# Designing a minibinder against antitoxin YezG

The target is the Bacillus antitoxin YezG, or possibly one domain of it.

Target sequence: MEMEPSNEVYQEILNTINEIIPVDWENVLLYAEILDDSREVYFFFNTNKQQEYIYSHDIPDIFEVSENIYDDLLINLQDSFKKLRDEFKINEQKAWTNLTLKIKNRNQFAIDFNYDDVLNSHYNTYQRMAIWEYENLGYLPEDEEDKEAVLNYLKNKDDN

Starting binder sequence: SLDEEDRRIARILRRALEYIDELSDEIKELILAYALMRLRRERRKRGELSEEEIEEIIAEAVEYALRKFGVDDEDLIEEIAEEAIELFKRIRRR

The predicted pose of the binder on its target:
């Protein structure tokens, strides 16, 4: 179920994503996980010239952007998602633990909020990332432990 | 396993920062967010992090957060970073 967060927080998120990506981009697929003691935000984007998705944390290496500049912008993005989560708590809404944000053609966006208890998950953060990448991008990881986690997740999901 | 250690390190650092009254809650949260981000990136690059590497990340996180909030006193930044590292080490040894 999608929520209609405040226009101001959404604009802040979109502006920060646009600042982080150093080229004209077309589509973004973003994962945000915000917990009381942990924040993790990453995304994949593509461009008109390259349909294959680029991992956000590779931006400093691929585009020769300063790691310090990237880190500051990433922290700002994390803060925006924390602000969004805090708005849910203030409005007495159940607080999500993670979300998927999709932006298509720079102007069509959707947020899918997830309330699963990620702290008690059988999958660690890297395994959850691999699972998310498979479900959203179709990428099966090459690392054998991550691949096994994805395959296990899919088996258990189908059995339920 | 990999992320479990970084999350444990962040929890130990949180406990250490609670003993430093000079830091506002906002600064403590920024230190933790920056440290966890750096731990994850460096571990991805290197696999295992030495104690010295972790301590360097803590010091960098303290400096980042303090400067972000307008603290420019290098001696004060160093004192707080050293205190955070010492408290972190003491708590971690348990």
């Amino acid at each position: 179920m999608e929520m209609e967060p405040s226009n101001e927080v959404y604009q802040e998120i979109l502006n920060t994503i646009n600042e982080i990506i150093p080229v004209d981009w077309e589509n973004v697929l973003l994962y945000a996980e915000i917990l009381d003691d942990s924040r993790e935000v990453y995304f994949f984007f593509n461009t008109n010239k390259q349909q294959e998705y680029i991992y956000s944390h590779d931006i400093p290496d691929i585009f020769e952007v300063s790691e310090n500049i990237y880190d500051d912008l990433l922290i700002n993005l994390q803060d925006s998602f924390k602000k969004l989560r805090d708005e849910f708590k203030i409005n007495e809404q159940k607080a999500w633990t993670n979300l998927t944000l999709k932006i298509k053609n720079r102007n069509q966006f959707a947020i899918d909020f997830n309330y699963d208890d990620v702290l008690n998950s059988h999958y660690n953060t890297y395994q959850r990332m691999a699972i998310w990448e498979y479900e959203n991008l179709g990428y099966l990881p090459e690392d054998e432990e991550d691949k096994e986690a994805v395959l296990n997740y899919l088996k258990n999901k189908d059995d339920n | 396993s990999l992320d479990e250690e970084d999350r444990r390190i962040a929890r130990i650092l949180r406990r250490a920062l609670e003993y430093i009254d000079e830091l506002s809650d906002e600064i403590k949260e920024l230190i933790l967010a920056y440290a966890l981000m750096r731990l994850r990136r460096e571990r991805r690059k290197r696999g295992e992090l030495s104690e010295e590497e972790i301590e360097e990340i803590i010091a960098e996180a303290v400096e980042y957060a303090l400067r972000k909030f307008g603290v420019d006193d290098e001696d004060l930044i160093e004192e707080i970073a050293e205190e955070a590292i010492e408290l972190f080490k003491r708590i971690r040894r348990r």

Every structure and binding outcome here comes from prediction, and nothing has been measured.

## Helix 2 and the binder's N-terminus

Is the pair R40->T and R44->Y, in the binder's helix 2, neutral as far as binding goes? No, it is predicted to be detrimental. Binder R40 hydrogen-bonds to target S38 and the R39 backbone and forms a salt bridge with target E40, whereas the short, uncharged threonine only rests against E40. At binder position 44, tyrosine trades a hydrogen bond to target Y55 for packing against Y55, Y126 and M129. The new packing apparently cannot repay the lost polar contacts, and the starting design remains the running best.

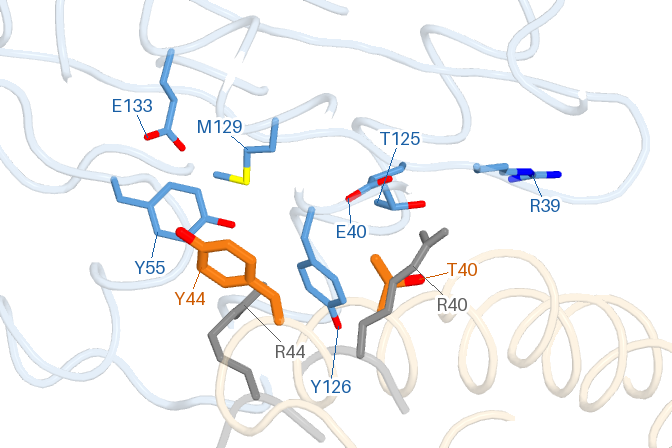
R40->T and R44->Y are shown near target R39, E40, Y55 and Y126, with old side chains gray, new ones orange and target residues blue. These views use one predicted model apiece and draw its polar contacts as dashes; the text goes by what most predictions agree on, which may be fewer bonds.

What do L2->Y in helix 1 and F69->H in helix 3 do to the interaction with the target? They are predicted to tighten it. The contacts do not readily explain why: tyrosine only grazes target Y126, where leucine packed, and binder position 69 has no lasting contact either way. Elsewhere, binder R44 settles against target Y126. Both changes enter the running best.

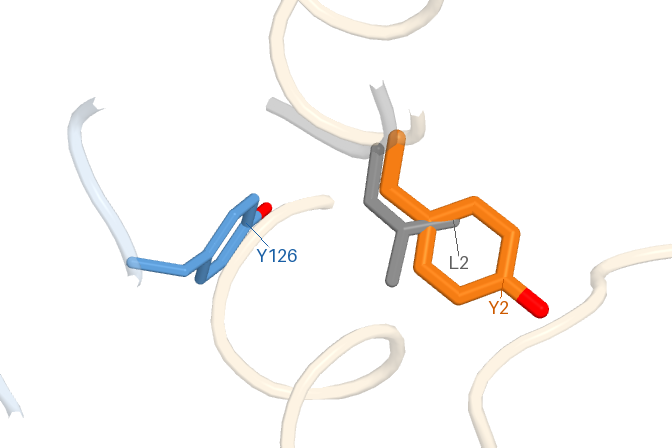
L2->Y is shown beside target Y126.

Is it correct to say that a variant with R38->K, A84->L and R94->Q outperforms the running best? Yes, it does so in predicted binding. In helix 2, lysine keeps arginine's salt bridge to target D71 and also reaches E67, while binder R41 gains contacts with target E67 and Y70. Binder positions 84, in helix 4, and 94, at the tail, make no steady target contact. Better pairing with the acidic patch may explain the gain, though no change is tested alone. All three are carried forward.

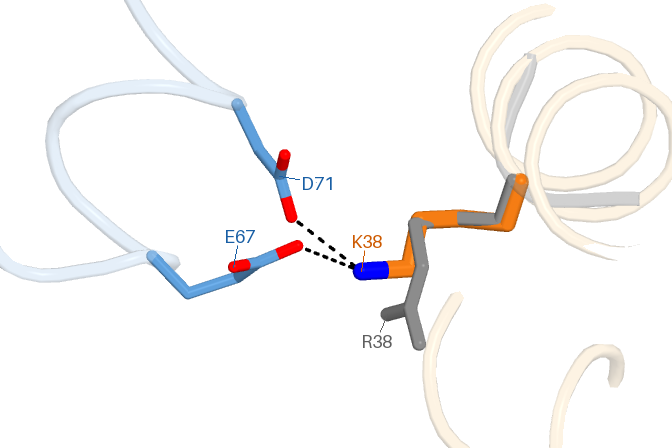
R38->K is shown with target E67 and D71.

Do S1->L and D3->T near the N-terminus, with K38->H in helix 2, make this a better binder? No, the prediction is a far worse one, with no reliable placement on the target. Beforehand, binder S1 brushes target N124, binder D3 nestles against target N124 to Y126 and hydrogen-bonds to T125, and binder K38 pairs with target E67 and D71. Threonine and a mostly neutral histidine may be unable to keep those polar links. The changes are dropped.

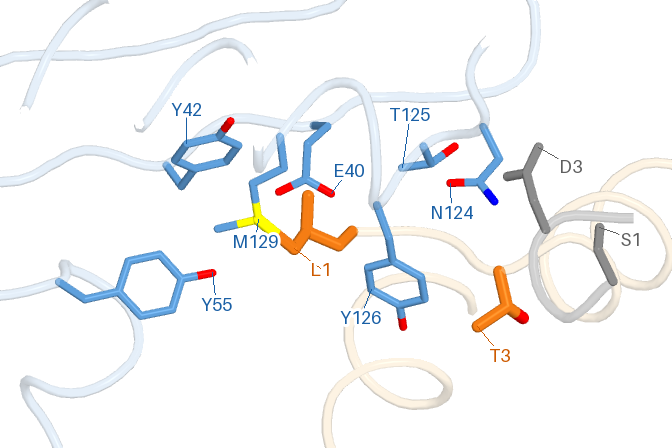
D3->T and S1->L appear near target N124, T125 and Y126.

## Along the target's strands and helices

Is the combination of R14->K in helix 1 with L36->F and R41->D in helix 2 neutral for binding? Yes, predicted binding stays about the same. Faint contacts become a salt bridge from binder K14 to target D37 and packing of binder F36 on target S38. Aspartate at 41 gives up arginine's packing on target H57 and Y70 and its salt bridges to E67 and D71, and binder Y34 also lets go of target D71. Gains and losses may cancel, and the running best is unchanged.

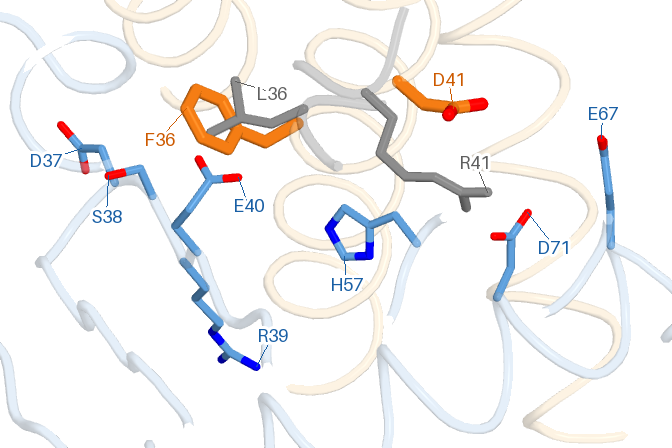
R41->D and L36->F are shown with target S38, H57, E67 and D71.

What happens to the interaction with R40->K and R43->K, both in helix 2? It loosens greatly in the prediction. Binder K43 still leans on target Y126. Binder K40 keeps the hydrogen bonds to target S38 and the R39 backbone but loses the E40 salt bridge and the Y126 packing. Since both changes preserve charge, arginine's longer reach and broad, flat tip probably matter at one or both sites. Neither change is kept.

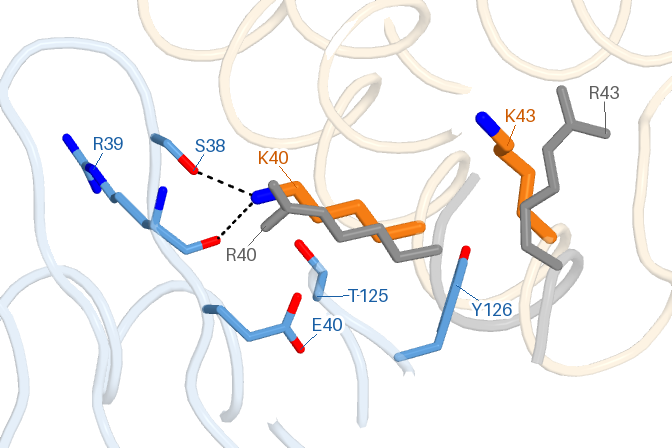
R40->K and R43->K appear beside target S38, R39, E40 and Y126.

Does a variant with D6->I in helix 1 and Y34->N and R44->M in helix 2 outperform the running best? No, it is predicted to underperform badly, and no dependable bound arrangement emerges. In the running best, binder D6 hydrogen-bonds to target Y126, binder Y34 hydrogen-bonds to target D71 and covers I75, and binder R44 lies on target Y126 and M129 while pairing with E133. Isoleucine and methionine cannot supply those polar links, and asparagine is much shorter than tyrosine, so any could contribute. All are discarded.

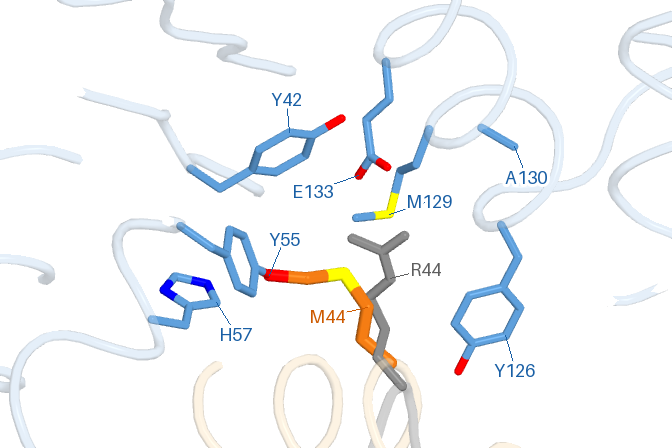
R44->M is shown near target Y126, M129 and E133.

Do L30->V, M37->L and R40->K, all in helix 2, make a better binder? No, they make a far worse one by prediction. Valine loses a marginal contact with target I75, and leucine at 37 meets target D71, L74 and I75 as methionine did. This time binder K40 keeps the salt bridge to target E40 but loses the hydrogen bonds, suggesting that lysine can do only part of arginine's job. The running best stands.

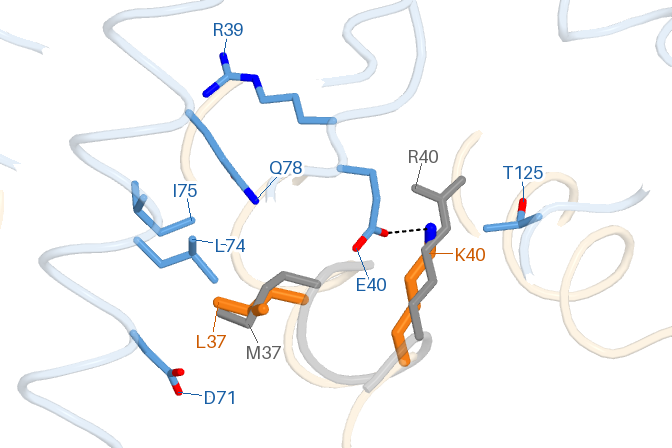
M37->L and R40->K are shown with target E40, D71, L74 and I75.

Are Y34->T and R40->F neutral for binding? No, they are predicted to be strongly detrimental. Threonine loses tyrosine's hold on target D71 and scarcely reaches I75. Phenylalanine packs broadly across target E40, Y42, T125, Y126 and M129, but offers none of arginine's polar bonds. Covering more surface seems insufficient here, although the loss at binder position 34 may share the blame. Neither is adopted.

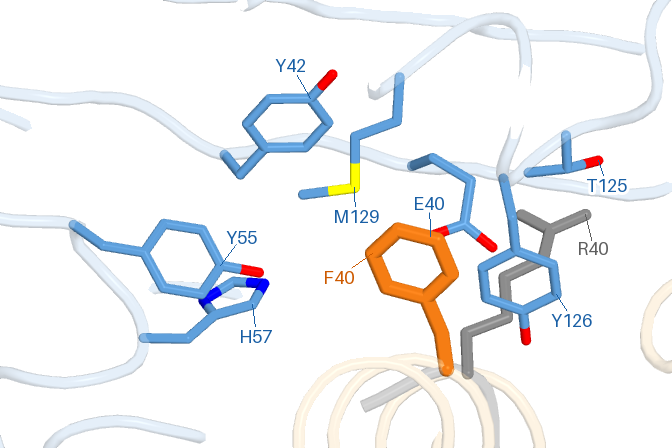
R40->F appears among target E40, Y42, T125, Y126 and M129.

What do Y2->T, Y34->Q and R40->K do to the interaction? They are expected to loosen it severely, leaving the binder's position uncertain. Binder Y2 only skims target Y126, so the likelier causes are the removal of binder Y34 from target D71 and I75 and of binder R40 from the target strand at S38 to E40. There are no trustworthy new contacts to confirm this, and the changes are set aside.

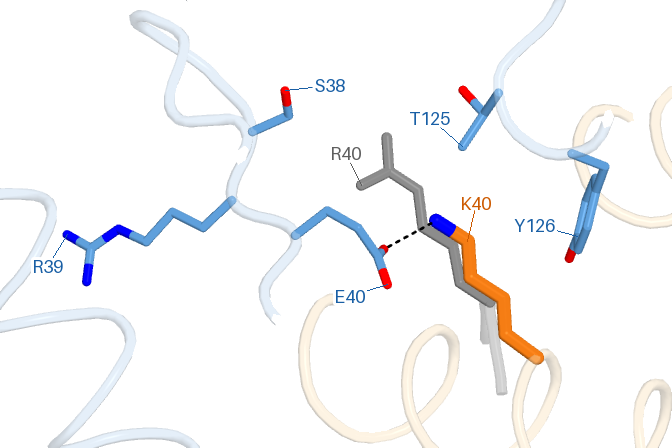
R40->K is shown beside target S38, R39 and E40.

Is it correct to say that the R14->I and R40->H variant outperforms the running best? No, it underperforms in predicted binding. Isoleucine loses only a glancing contact with target D37. Histidine hydrogen-bonds to target E40 but lacks arginine's salt bridge and its links to target S38, R39 and Y126, plausibly because it is shorter and mostly uncharged. The binder keeps both arginines.

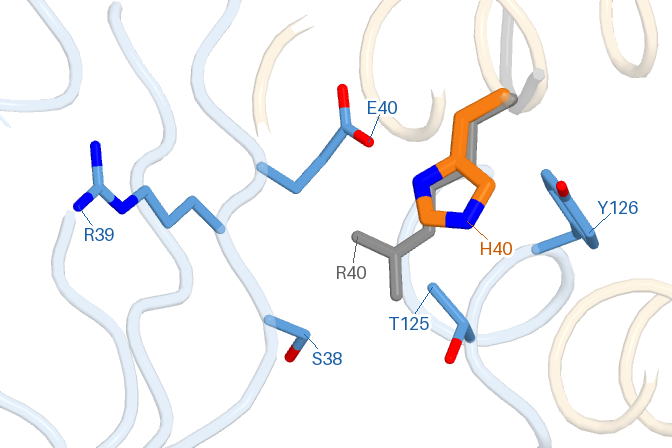
R40->H is shown with target S38, R39, E40 and Y126.

## Helix 3 and its surroundings

Do A33->H in helix 2 and K68->R in helix 3 make this a better binder? No, the modelled binding is worse. Histidine packs against target R39, which alanine hardly reaches. Arginine keeps lysine's salt bridge to target D72 and adds contacts with I75, N76 and D79. Binder Y34 does slip off target I75, but the contacts otherwise fail to explain the decline. Neither change is retained.

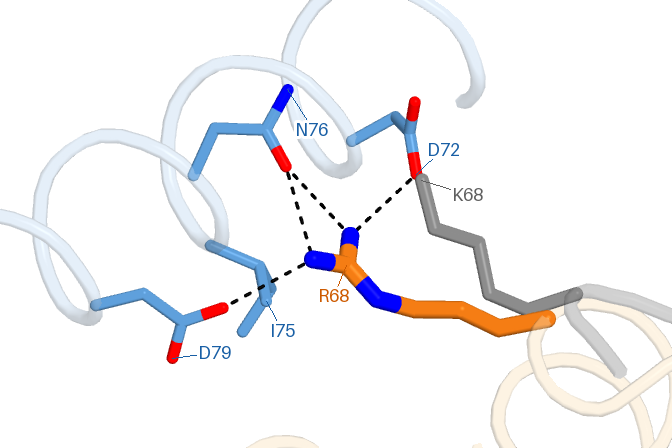
K68->R appears with target D72, I75, N76 and D79.

Is the set R43->S, Y64->F and K68->F neutral as far as binding goes? No, the predicted harm is large. Serine nearly loses touch with target Y126. In helix 3, both phenylalanines sit against target D72, but tyrosine's hydrogen bond and lysine's salt bridge to it are gone. Surrounding an acid with nonpolar rings is probably costly, though this trial cannot separate that from the serine's effect. The set is dropped.

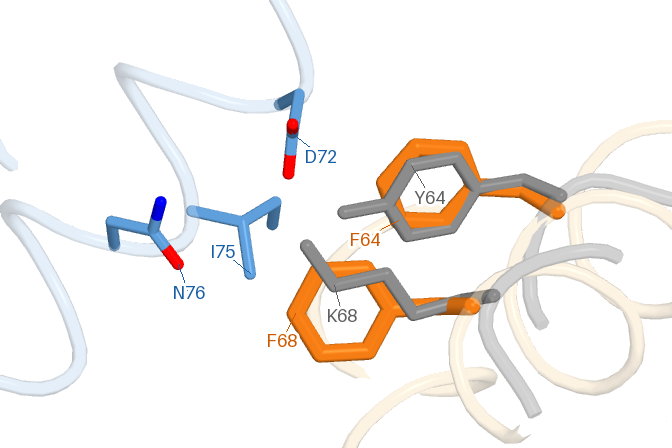
Y64->F and K68->F are shown near target D72, I75 and N76.

How do D6->P in helix 1 and R41->P in helix 2 affect the interaction? They loosen it sharply in the prediction, and the binder shifts on the target. Binder position 6 loses its hydrogen bond to target Y126, while position 41 leaves target H57, E67, Y70 and D71 to lie against Y126. Proline lacks the backbone hydrogen that helices rely on, so distorted helices are a plausible cause, especially as aspartate at 41 is tolerated in an earlier combination. The running best stays.

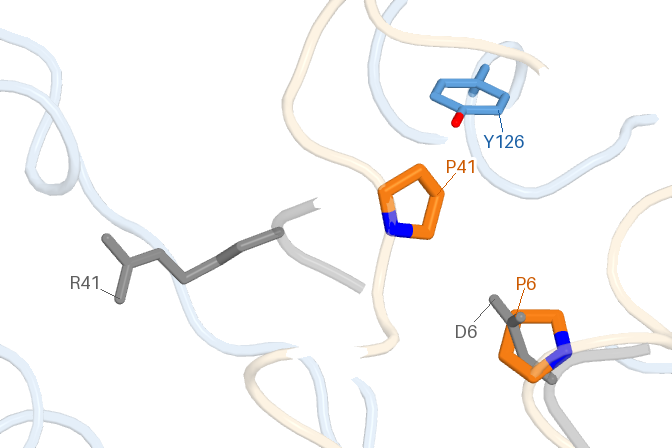
R41->P and D6->P are shown with target Y126, the old binder laid onto the new pose.

Does the R40->T and Y64->F variant outperform the running best? No, it is computed to bind less well. Threonine touches target Y126 and M129 but makes none of arginine's bonds to target S38, R39 and E40. Phenylalanine keeps the packing on target D72 and I75 and adds D71, yet lacks the hydroxyl that bonded to D72. Packing again seems a poor exchange for polar bonds, and neither change is kept.

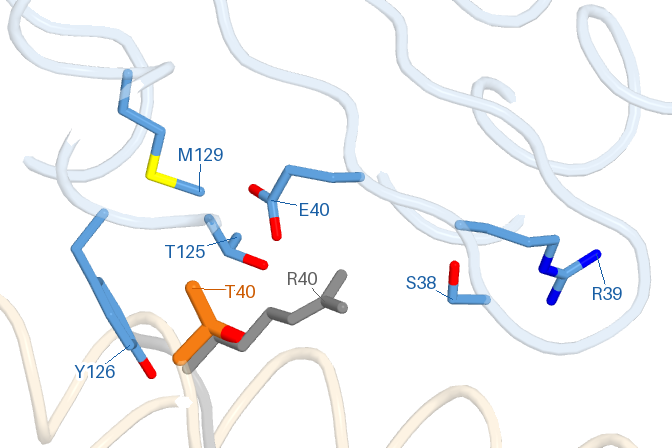
R40->T appears near target S38, E40, Y126 and M129.

## Around target Y126

Do K38->R, R43->L and R44->D in helix 2 make a better binder? No, a much worse one is predicted. Arginine at 38 only brushes target D71, where lysine paired with E67 and D71, and leucine hardly reaches target Y126. Aspartate at 44 still meets target Y126 but loses M129 and the salt bridge to E133, which it may repel. Removing positive charge probably suits this acidic surface poorly. The changes are discarded.

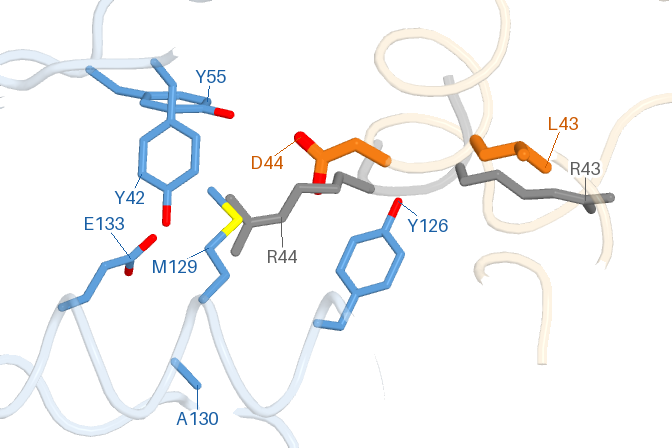
R44->D and R43->L are shown with target Y126, M129 and E133.

Are D3->Q and R14->K, both in helix 1, neutral for binding? No, they are predicted to be highly detrimental. Glutamine keeps aspartate's packing on target N124, T125 and Y126 but loses the hydrogen bond to T125. Lysine gains a salt bridge to target D37, while binder Y34, K38 and R40 shed some contact. R14->K also appears in the neutral trial, which casts suspicion on D3->Q without proving it responsible. Neither is carried forward.

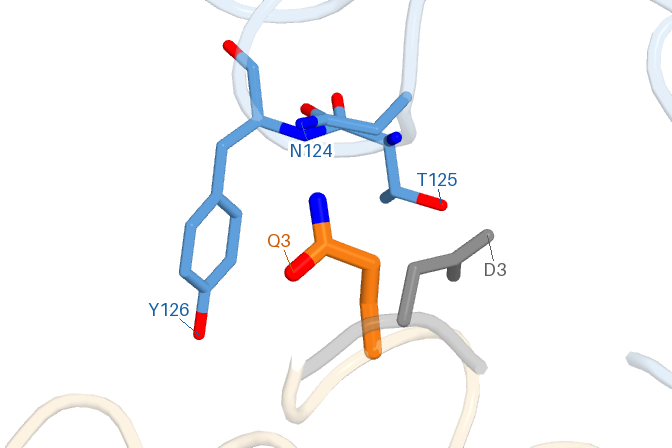
D3->Q is shown beside target N124, T125 and Y126.

What do D3->L, A33->Y and Y64->K, spread over helices 1 to 3, do to the interaction? They are predicted to loosen it greatly, with the binder sitting differently. Leucine loses aspartate's hold on target N124 to Y126, and lysine leaves target D72 and I75 to hydrogen-bond with N68. Where alanine made only light contact, tyrosine bonds to target D71 and packs on L74 and I75. It may crowd the patch that binder Y34 and M37 normally occupy. These changes are left out.

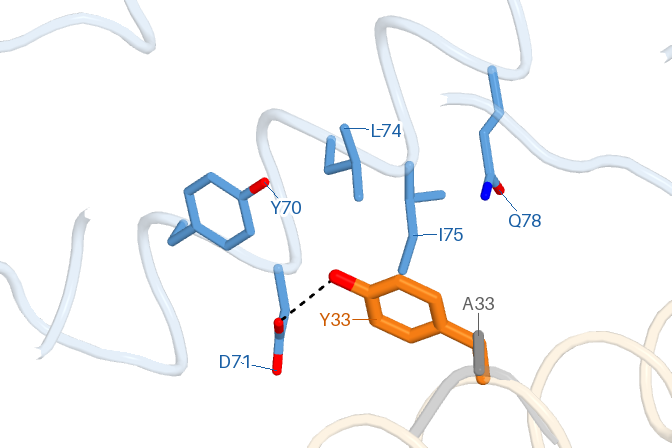
A33->Y is shown with target D71, L74 and I75, the old binder laid onto the new pose.

## The whole interface

The overall best design comes from the third trial and carries L2->Y, R38->K, F69->H, A84->L and R94->Q. It is predicted to bind far better than the start, with a confidently modelled interface.

Final binder sequence: SYDEEDRRIARILRRALEYIDELSDEIKELILAYALMKLRRERRKRGELSEEEIEEIIAEAVEYALRKHGVDDEDLIEEIAEELIELFKRIRRQ

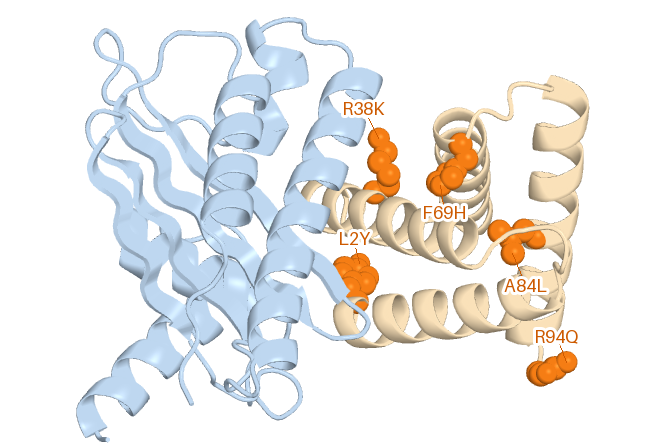
The whole final complex is shown with the target pale blue, the binder pale orange and side chains that differ from the start as orange spheres.

The predictions favor a positively charged helix 2 laid across the target's acidic residues. Binder position 40 calls for arginine, which engages target S38, R39, E40 and Y126 together. Every variant replacing it fares worse, though always alongside other changes. Binder K38 and R41 pair with target E67 and D71, with R41 replaceable in one combination. Long, basic side chains at binder positions 43 and 44 cover target Y126, and the latter reaches E133. Binder Y34 and M37 supply aromatic and nonpolar packing around target I75.

On the flanks, the predictions favor polar partners: aspartates at binder positions 3 and 6 to hydrogen-bond with target T125 and Y126, and tyrosine at 64 and lysine at 68 for target D72. They disfavor proline within the contacting helices, bulky residues at binder position 33, and exchanging salt bridges or hydrogen bonds for packing alone. Even swaps between lysine and arginine deserve caution, since this target appears to ask for a particular reach and shape as well as charge.